Mutations in a minibinder against an HxlR family regulator

The target is an HxlR family transcriptional regulator from Actinomycetes.

Target sequence: MPEVSEDVGAVANSVFTNIANKWALLIIETLGTETLRFGQIKARINGVSHKMLAQTLRNLERDGIVDRTPYATVPPRVDYGLTEAGRELQQTVHGICHWTRSHLDHIEAARQRFDSAGG

Starting binder sequence: SREKTIALIRELYNLVVEFLKRQGDFETVERLEKYEGLIPALESYYGDKAVREVINKFKNGKLSSKEIRALAKSFLENFDAVRKDQ

Backbone model:
């Protein structure tokens, strides 16, 4: 496996940690090419709490994956969307999901075999 | 910052409550005040610069009664959404 410089590896590890959260993946998929408000995102992601959605969106914004745009309408609103980097990451996530679906039976069998052997 | 945003939301909330009290709409005031403790959670719905601009319009008499009532409705709806997760 090719070596990754320490600074790139640390940033990559942080990004992977944030997107390993299932809510992050669902937010990225939900946003896609759309611009949505917090309540619209929450309504589309079954089971996510306000606290978890807010925290996950903050983490994605911090990593430059999500844009948060406030508007001084009455009432005021905030719109969320993927950045260009976020849309590129979404494509990478799609590839991982596709790979997982393609090998799901194999992965499940391997896990079952390992767990039956006591780990 | 999150703290500055929360402070601005609280300022706008107080302006709206004061307006409704002057109008005699004590029922809406009671509903707003019941959930005042949830103001910090509203940071997800409002941005600091946007709230500051709305506050300036409010203080300069640039918001109609209908617009101020829309702010009250927005607060109540967002409080309800946050409350349901508590």
């Amino acid at each position: 496996m090719p070596e990754v410089s320490e600074d790139v590896g640390a940033v990559a590890n942080s990004v992977f940690t944030n997107i390993a959260n299932k809510w992050a993946l669902l937010i990225i998929e939900t946003l896609g090419t759309e611009t949505l408000r917090f309540g619209q995102i929450k309504a589309r992601i079954n089971g996510v709490s306000h606290k978890m959605l807010a925290q996950t969106l903050r983490n994605l914004e911090r990593d430059g994956i999500v844009d948060r745009t406030p508007y001084a309408t009455v009432p005021p609103r905030v719109d969320y969307g993927l950045t260009e980097a976020g849309r590129e990451l979404q494509q990478t996530v799609h590839g991982i999901c596709h790979w997982t679906r393609s090998h799901l039976d194999h992965i499940e069998a391997a896990r079952q075999r390992f767990d039956s052997a006591g780990g | 910052s999150r703290e500055k945003t929360i402070a601005l939301i609280r300022e706008l909330y107080n302006l709206v409550v004061e307006f409704l009290k002057r109008q005699g709409d004590f029922e809406t005031v009671e509903r707003l005040e019941k959930y005042e403790g949830l103001i910090p959670a509203l940071e997800s719905y409002y941005g600091d610069k946007a709230v500051r601009e709305v506050i300036n319009k409010f203080k300069n008499g640039k918001l109609s009664s209908k617009e101020i009532r829309a702010l009250a409705k927005s607060f109540l709806e967002n409080f309800d959404a946050v409350r349901k997760d508590q």

All structures and outcomes here are computed predictions, and none has been tested in an experiment.

Is A50R+D85S a gain, a loss or a wash? The binder's Ala50 rests against target Pro70, Tyr71 and Ala72, while its Asp85 forms a salt bridge with target Lys42 and a hydrogen bond to the backbone of His50. The prediction is a large loss, with no reliable placement of the binder. Crowding by arginine or removal of the acid could be responsible.

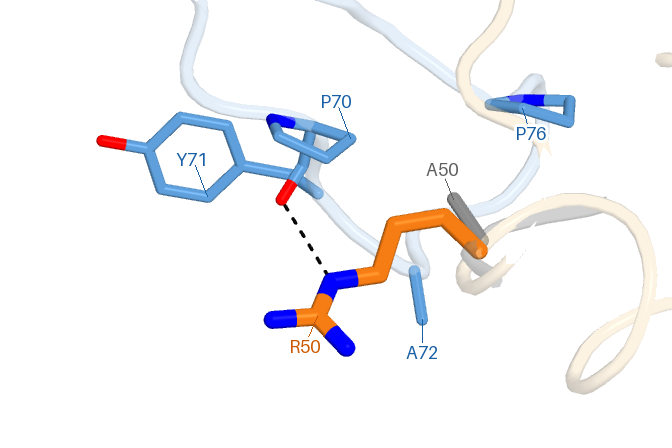
A50R beside target Pro70, Tyr71, Ala72 and Pro76, with the old side chain gray, the new one orange and the target's residues blue. The close-ups each come from a single predicted structure, whose polar contacts are dashed; only those that persist from model to model count as bonds in the text.

Does Y45F+V54Q make a better binder than the running best? Tyr45, in the binder's second helix, lies against target Phe38 and His50, and Val54, in its third, against target Val74 and Pro76. No, it is predicted to be a far poorer binder, and its position is uncertain. Polar glutamine may suit that nonpolar patch badly, though the missing tyrosine hydroxyl could also matter.

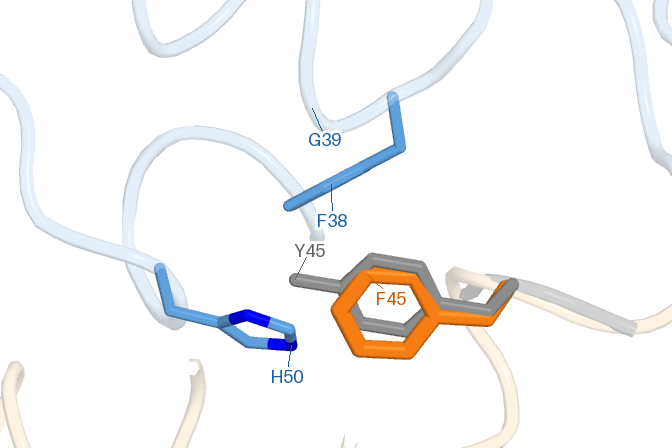
Y45F beside target Phe38, Gly39 and His50.

Does V51W+E67M weaken the interaction? The binder's Val51 grazes target Pro76, and Glu67, in its fourth helix, leans on target Val74. Yes, the modelled interaction weakens. No dependable structure emerges, so contacts cannot explain why.

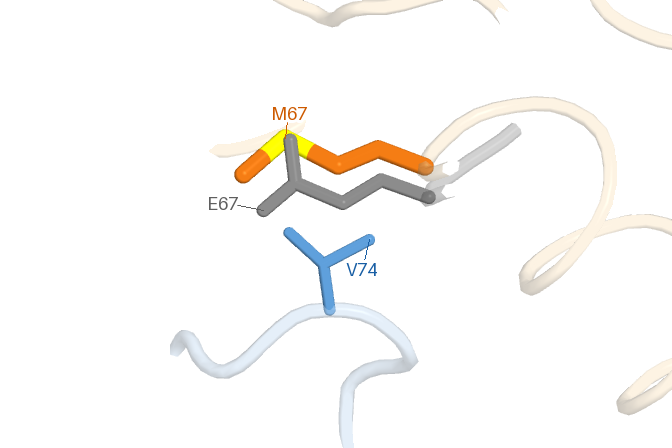
E67M beside target Val74.

Does S44Q+Y45L+L63A improve on the running best? The binder's Ser44 meets target Phe38 and shares a backbone hydrogen bond with Tyr80, its Tyr45 touches target Phe38 and His50, and its loop residue Leu63 brushes target Val74. No, predicted binding is on a par, and the starting design stays.

Gln44 adds contact with target Ala54 and hydrogen bonds to Arg58, Arg68 and Tyr80, while Leu45 keeps the tyrosine's partners. Ala63 has no steady contact, and binder Glu43 loses its backbone hydrogen bond with target Arg68, so gains and losses may cancel.

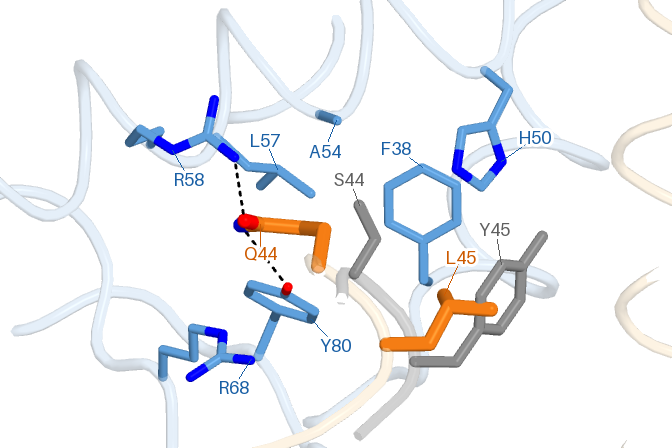
S44Q+Y45L among target residues including Phe38, His50, Arg58 and Tyr80.

Could Y45A+A50S+D85N boost binding? The binder's Tyr45 covers target Phe38 and His50, its Ala50 sits by target Pro70 to Ala72, and its Asp85 pairs with target Lys42. No, binding is expected to fall sharply, and the binder finds no clear position. Losing both an aromatic ring and a charge is a plausible cause, but the serine may contribute.

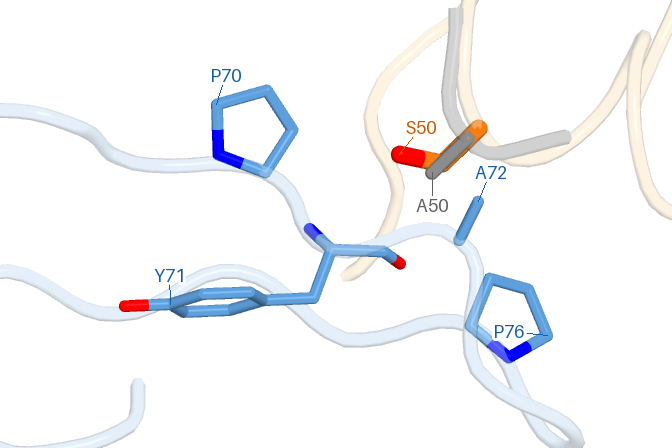
A50S beside target Pro70, Tyr71, Ala72 and Pro76.

After E43G+Y45L+S74F, does the binder attach better? Its Glu43 forms a salt bridge with target Arg58, its Tyr45 meets target Phe38 and His50, and its Ser74 touches target Pro75. No, it is predicted to attach less well, in an uncertain arrangement. Leu45 was tolerated earlier, which points tentatively to the bulky phenylalanine or to glycine, which removes a charge and tends to loosen helices.

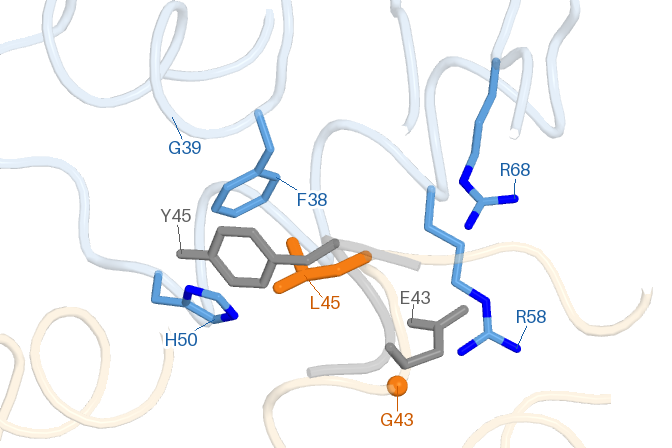
E43G+Y45L with target Phe38, Gly39, His50, Arg58 and Arg68.

Gain, loss or wash for V54L+K57I+L71Y? The binder's Val54 and Leu71 together cover the target loop from Val74 to Pro76, and its Lys57 just reaches target Ala72. A large loss is computed, without a trustworthy structure. Larger side chains at 54 and 71 may leave too little room for the loop.

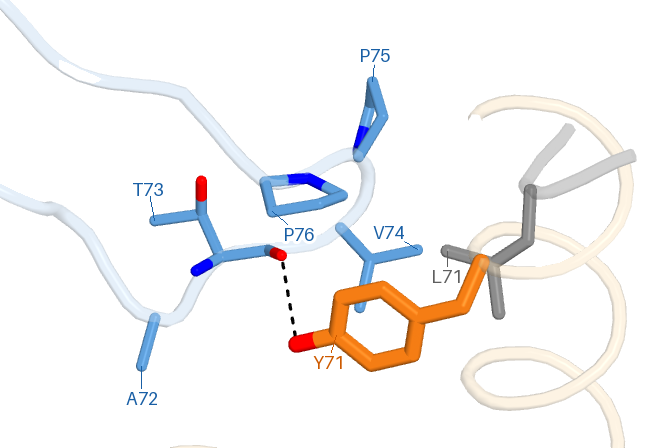
L71Y beside the target loop from Ala72 to Pro76.

Is the A41Q+Y46W version the better binder? The binder's Ala41 and Tyr46 make backbone hydrogen bonds with target His50 and Arg68 respectively, and Tyr46 also rests on target Pro76. No, it is predicted to be poorer, and its placement is unresolved. Tryptophan may be too large beside the proline, but its effect cannot be separated from the glutamine's.

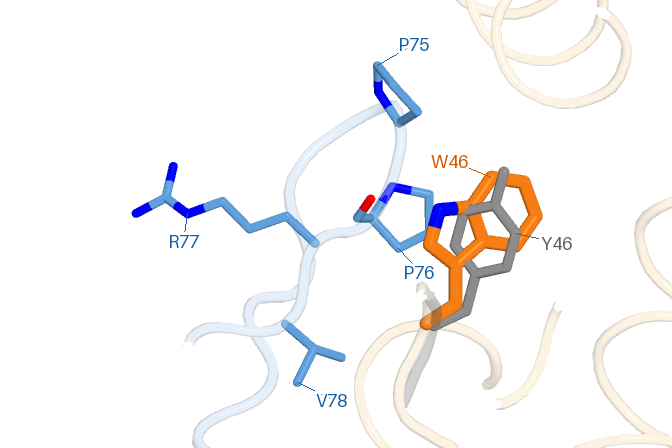
Y46W beside target Pro75, Pro76, Arg77 and Val78.

Does E43N+K57M+L71F loosen the binder's hold? Its Glu43 pairs with target Arg58, its Lys57 skims target Ala72, and its Leu71 presses on target Val74 and Pro75. Yes, the predicted hold is much weaker, with no settled binding position. This design again removes the acid at 43 and puts a ring at 71, and either could be costly.

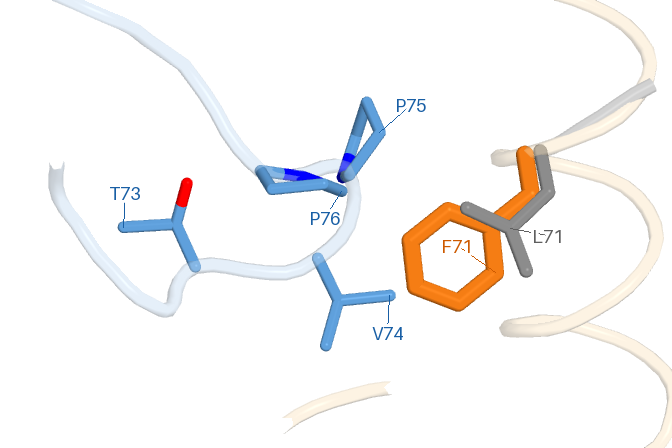
L71F beside target Thr73, Val74, Pro75 and Pro76.

Does binding improve with V51W+E53M+E67V? The binder's Val51 lightly touches target Pro76, while its Glu53 and Glu67 lie against target Ala72 and Val74. No, computed binding declines steeply, leaving no reliable contacts to inspect. Both designs with Trp51 fare badly, but both also replace Glu67, so the cause stays open.

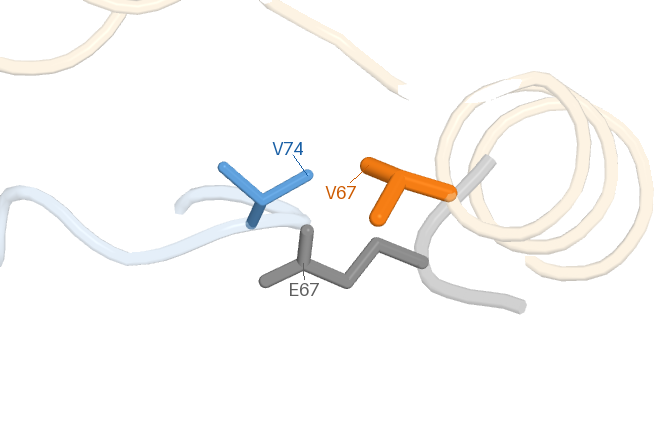
E67V beside target Val74.

Could E53R+L63N+S74N raise affinity? These binder positions line one target loop, with Glu53 on Ala72, Leu63 just reaching Val74 and Ser74 on Pro75. No, predicted affinity drops greatly, and the complex is poorly defined. The new polar side chains may be awkward partners for this nonpolar stretch, although two of the old ones are polar too.

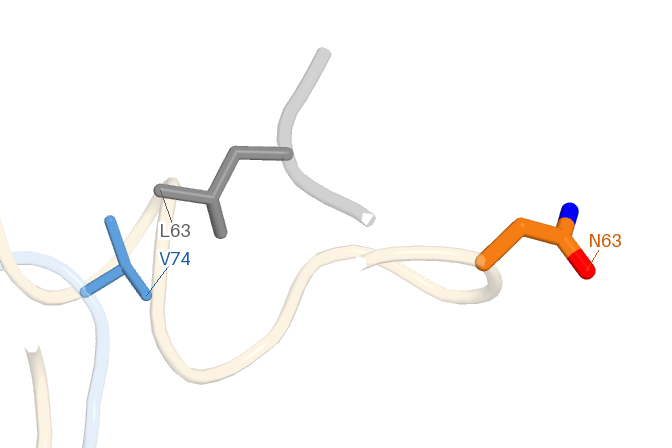
L63N near target Val74, with the variant laid onto the earlier design's pose.

Does the binder attach better after S44F+Y46I+G47V? Its Ser44 touches target Phe38, and in the following loop its Tyr46 meets target Arg68 and Pro76 while its Gly47 grazes target Arg68, Pro70 and Val78. No, it is expected to attach less well, and no convincing fit appears. Branched side chains may strain the loop, since glycine allows backbone shapes that valine resists.

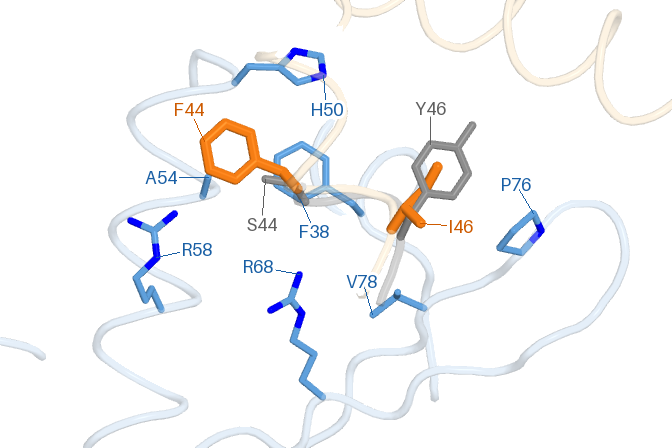
S44F+Y46I among target residues including Phe38, His50, Arg68 and Pro76.

Does A41Y+E43D come out as a gain, a loss or a wash? The binder's Ala41 has only a backbone hydrogen bond with target His50, while its Glu43 has one with target Arg68 and a salt bridge to Arg58. It is a predicted gain and becomes the running best.

Both backbone bonds survive, Tyr41 now lies against target His50, and binder Ser44 gains a hydrogen bond to that histidine. Asp43 lacks the salt bridge in this structure, so fuller contact around His50 seems the likelier reason, though neither mutation is tried alone.

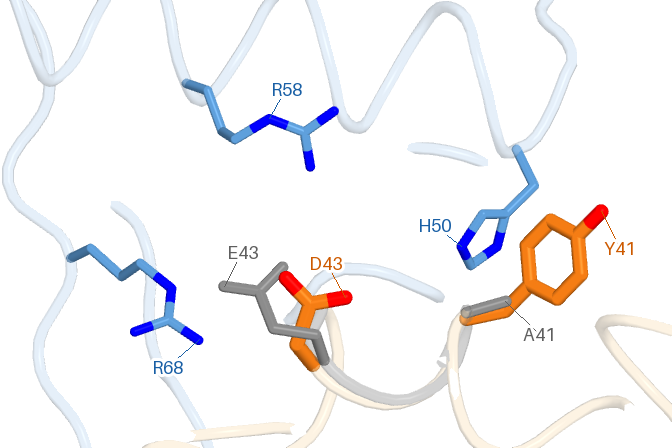
A41Y+E43D with target His50, Arg58 and Arg68.

Does adding S44P+A81D give a better binder than the running best? The binder's Ser44 touches target Phe38 and hydrogen-bonds with His50 and Tyr80, while Ala81, in its fourth helix, has no lasting target contact. Yes, this is predicted to be the better binder, and both mutations carry forward.

Pro44 keeps the Phe38 contact and the backbone bond with Tyr80, and Asp81 just reaches target Lys42 and His50. Binder Val54 settles against target Val74, while binder Asp85 loses its packing against Lys42. Proline may steady the backbone, and the added acid may complement the lysine.

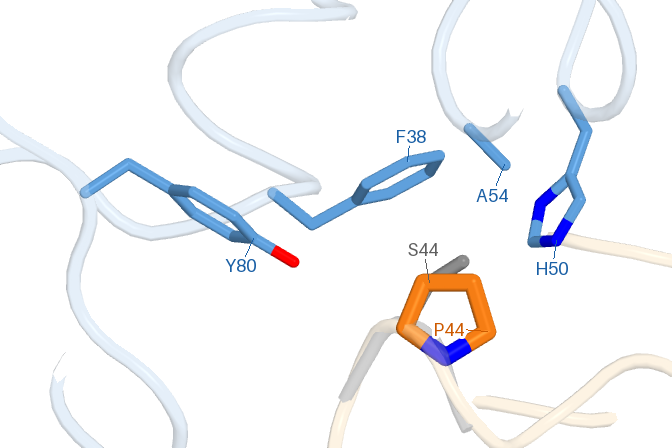
S44P beside target Phe38, His50, Ala54 and Tyr80.

Does L8A+E53I+L71I weaken the interaction? Leu8, in the binder's first helix, makes no regular target contact, while its Glu53 rests on target Ala72 and its Leu71 on target Val74 and Pro75. No, the modelled interaction tightens, making this the running best.

Both isoleucines keep their predecessors' partners. Binder Asp43 gains a salt bridge with target Arg58, and binder Leu63 closes onto target Val74. Isoleucine may fit the nonpolar loop better, though an indirect effect of Ala8 is also possible.

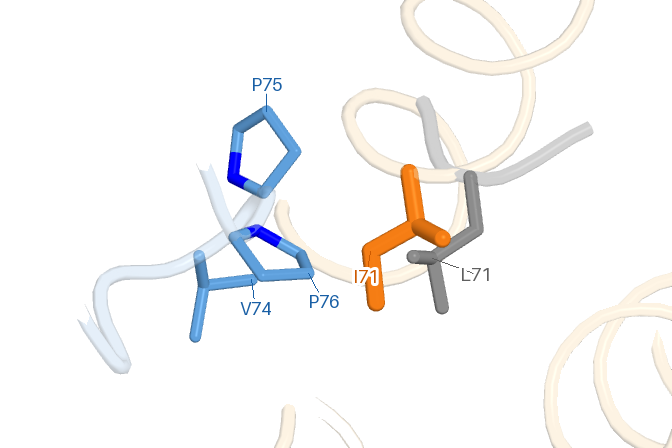
L71I beside target Val74, Pro75 and Pro76.

Does P44E+A50P improve binding over the running best? The binder's Pro44 now nestles against target Phe38 and His50, and its Ala50 against target Pro70 to Ala72. No, predicted binding declines, and the mutations are dropped.

Glu44 gains a salt bridge with target Arg58, a hydrogen bond to Tyr80 and contact with Ala54, but leaves His50. Pro50 keeps the alanine's partners, while binder Val54 loses target Ala72. The new polar bonds may not repay the lost packing, or proline may disturb the third helix.

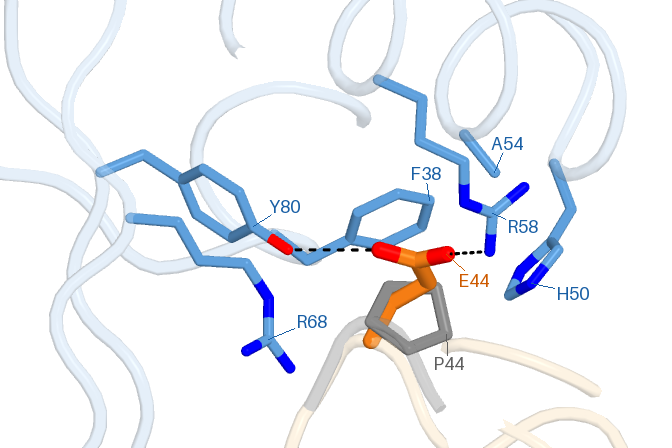
P44E among target residues including Phe38, His50, Arg58 and Tyr80.

Could P44L+A50Y+S74E strengthen binding? The binder's Pro44 contacts target Phe38 and His50, its Ala50 target Pro70 to Ala72, and its Ser74 target Pro75. No, binding is expected to be far weaker, so the running best stands.

Leu44 trades target His50 for Ala54, while Tyr50 and Glu74 keep the same neighbours. Binder Ala70 reaches target Pro75, but binder Tyr45 loses His50, and a salt bridge from binder Asp81 to target Lys42 disappears. The larger side chains may shift the binder away from those residues.

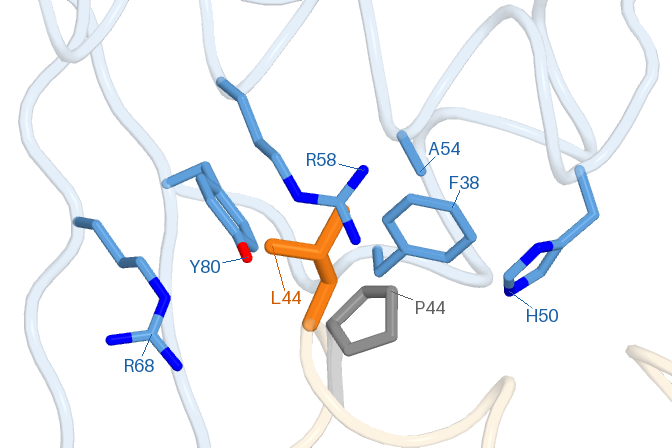
P44L among target residues including Phe38, His50, Ala54 and Tyr80.

The best design overall carries L8A+A41Y+E43D+S44P+E53I+L71I+A81D. It is predicted to bind far better than the start, with a confidently modelled interface.

Final binder sequence: SREKTIAAIRELYNLVVEFLKRQGDFETVERLEKYEGLIPYLDPYYGDKAVRIVINKFKNGKLSSKEIRAIAKSFLENFDDVRKDQ

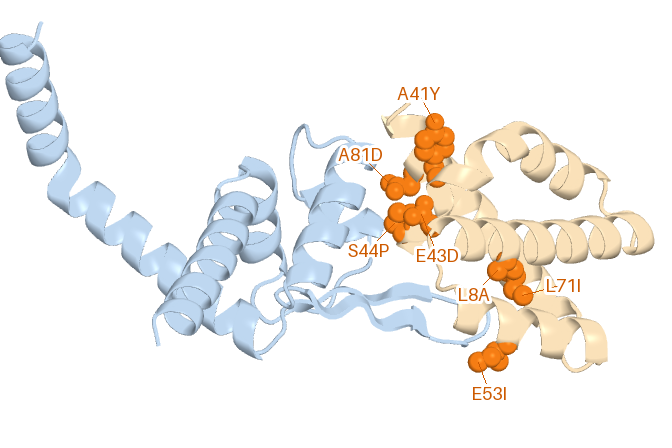
The final complex, with the target pale blue, the binder pale orange and side chains that differ from the start as orange spheres.

What does this target want from a binder? The predictions favor rings around target Phe38 and His50, supplied by binder Tyr41, Pro44 and Tyr45, along with backbone hydrogen bonds to target His50, Arg68, Val78 and Tyr80. They favor acids at binder position 43, facing target Arg58, and at 81 and 85, near target Lys42 and His50. Along target Pro70 to Pro76 they favor mostly small or branched nonpolar side chains, namely binder Ala50, Val51, Ile53, Val54, Leu63 and Ile71, supported by Tyr46, Glu67 and Ser74.

The predictions disfavor designs that replace binder Ala50 or Tyr46, enlarge Val54 or Ser74, put aromatic rings at 51 or 71, or remove the acids at 43, 67 or 85. Extra polar bonds from position 44 bring no predicted gain in the combinations tried. Because every design changes several residues, these preferences describe combinations more surely than single mutations.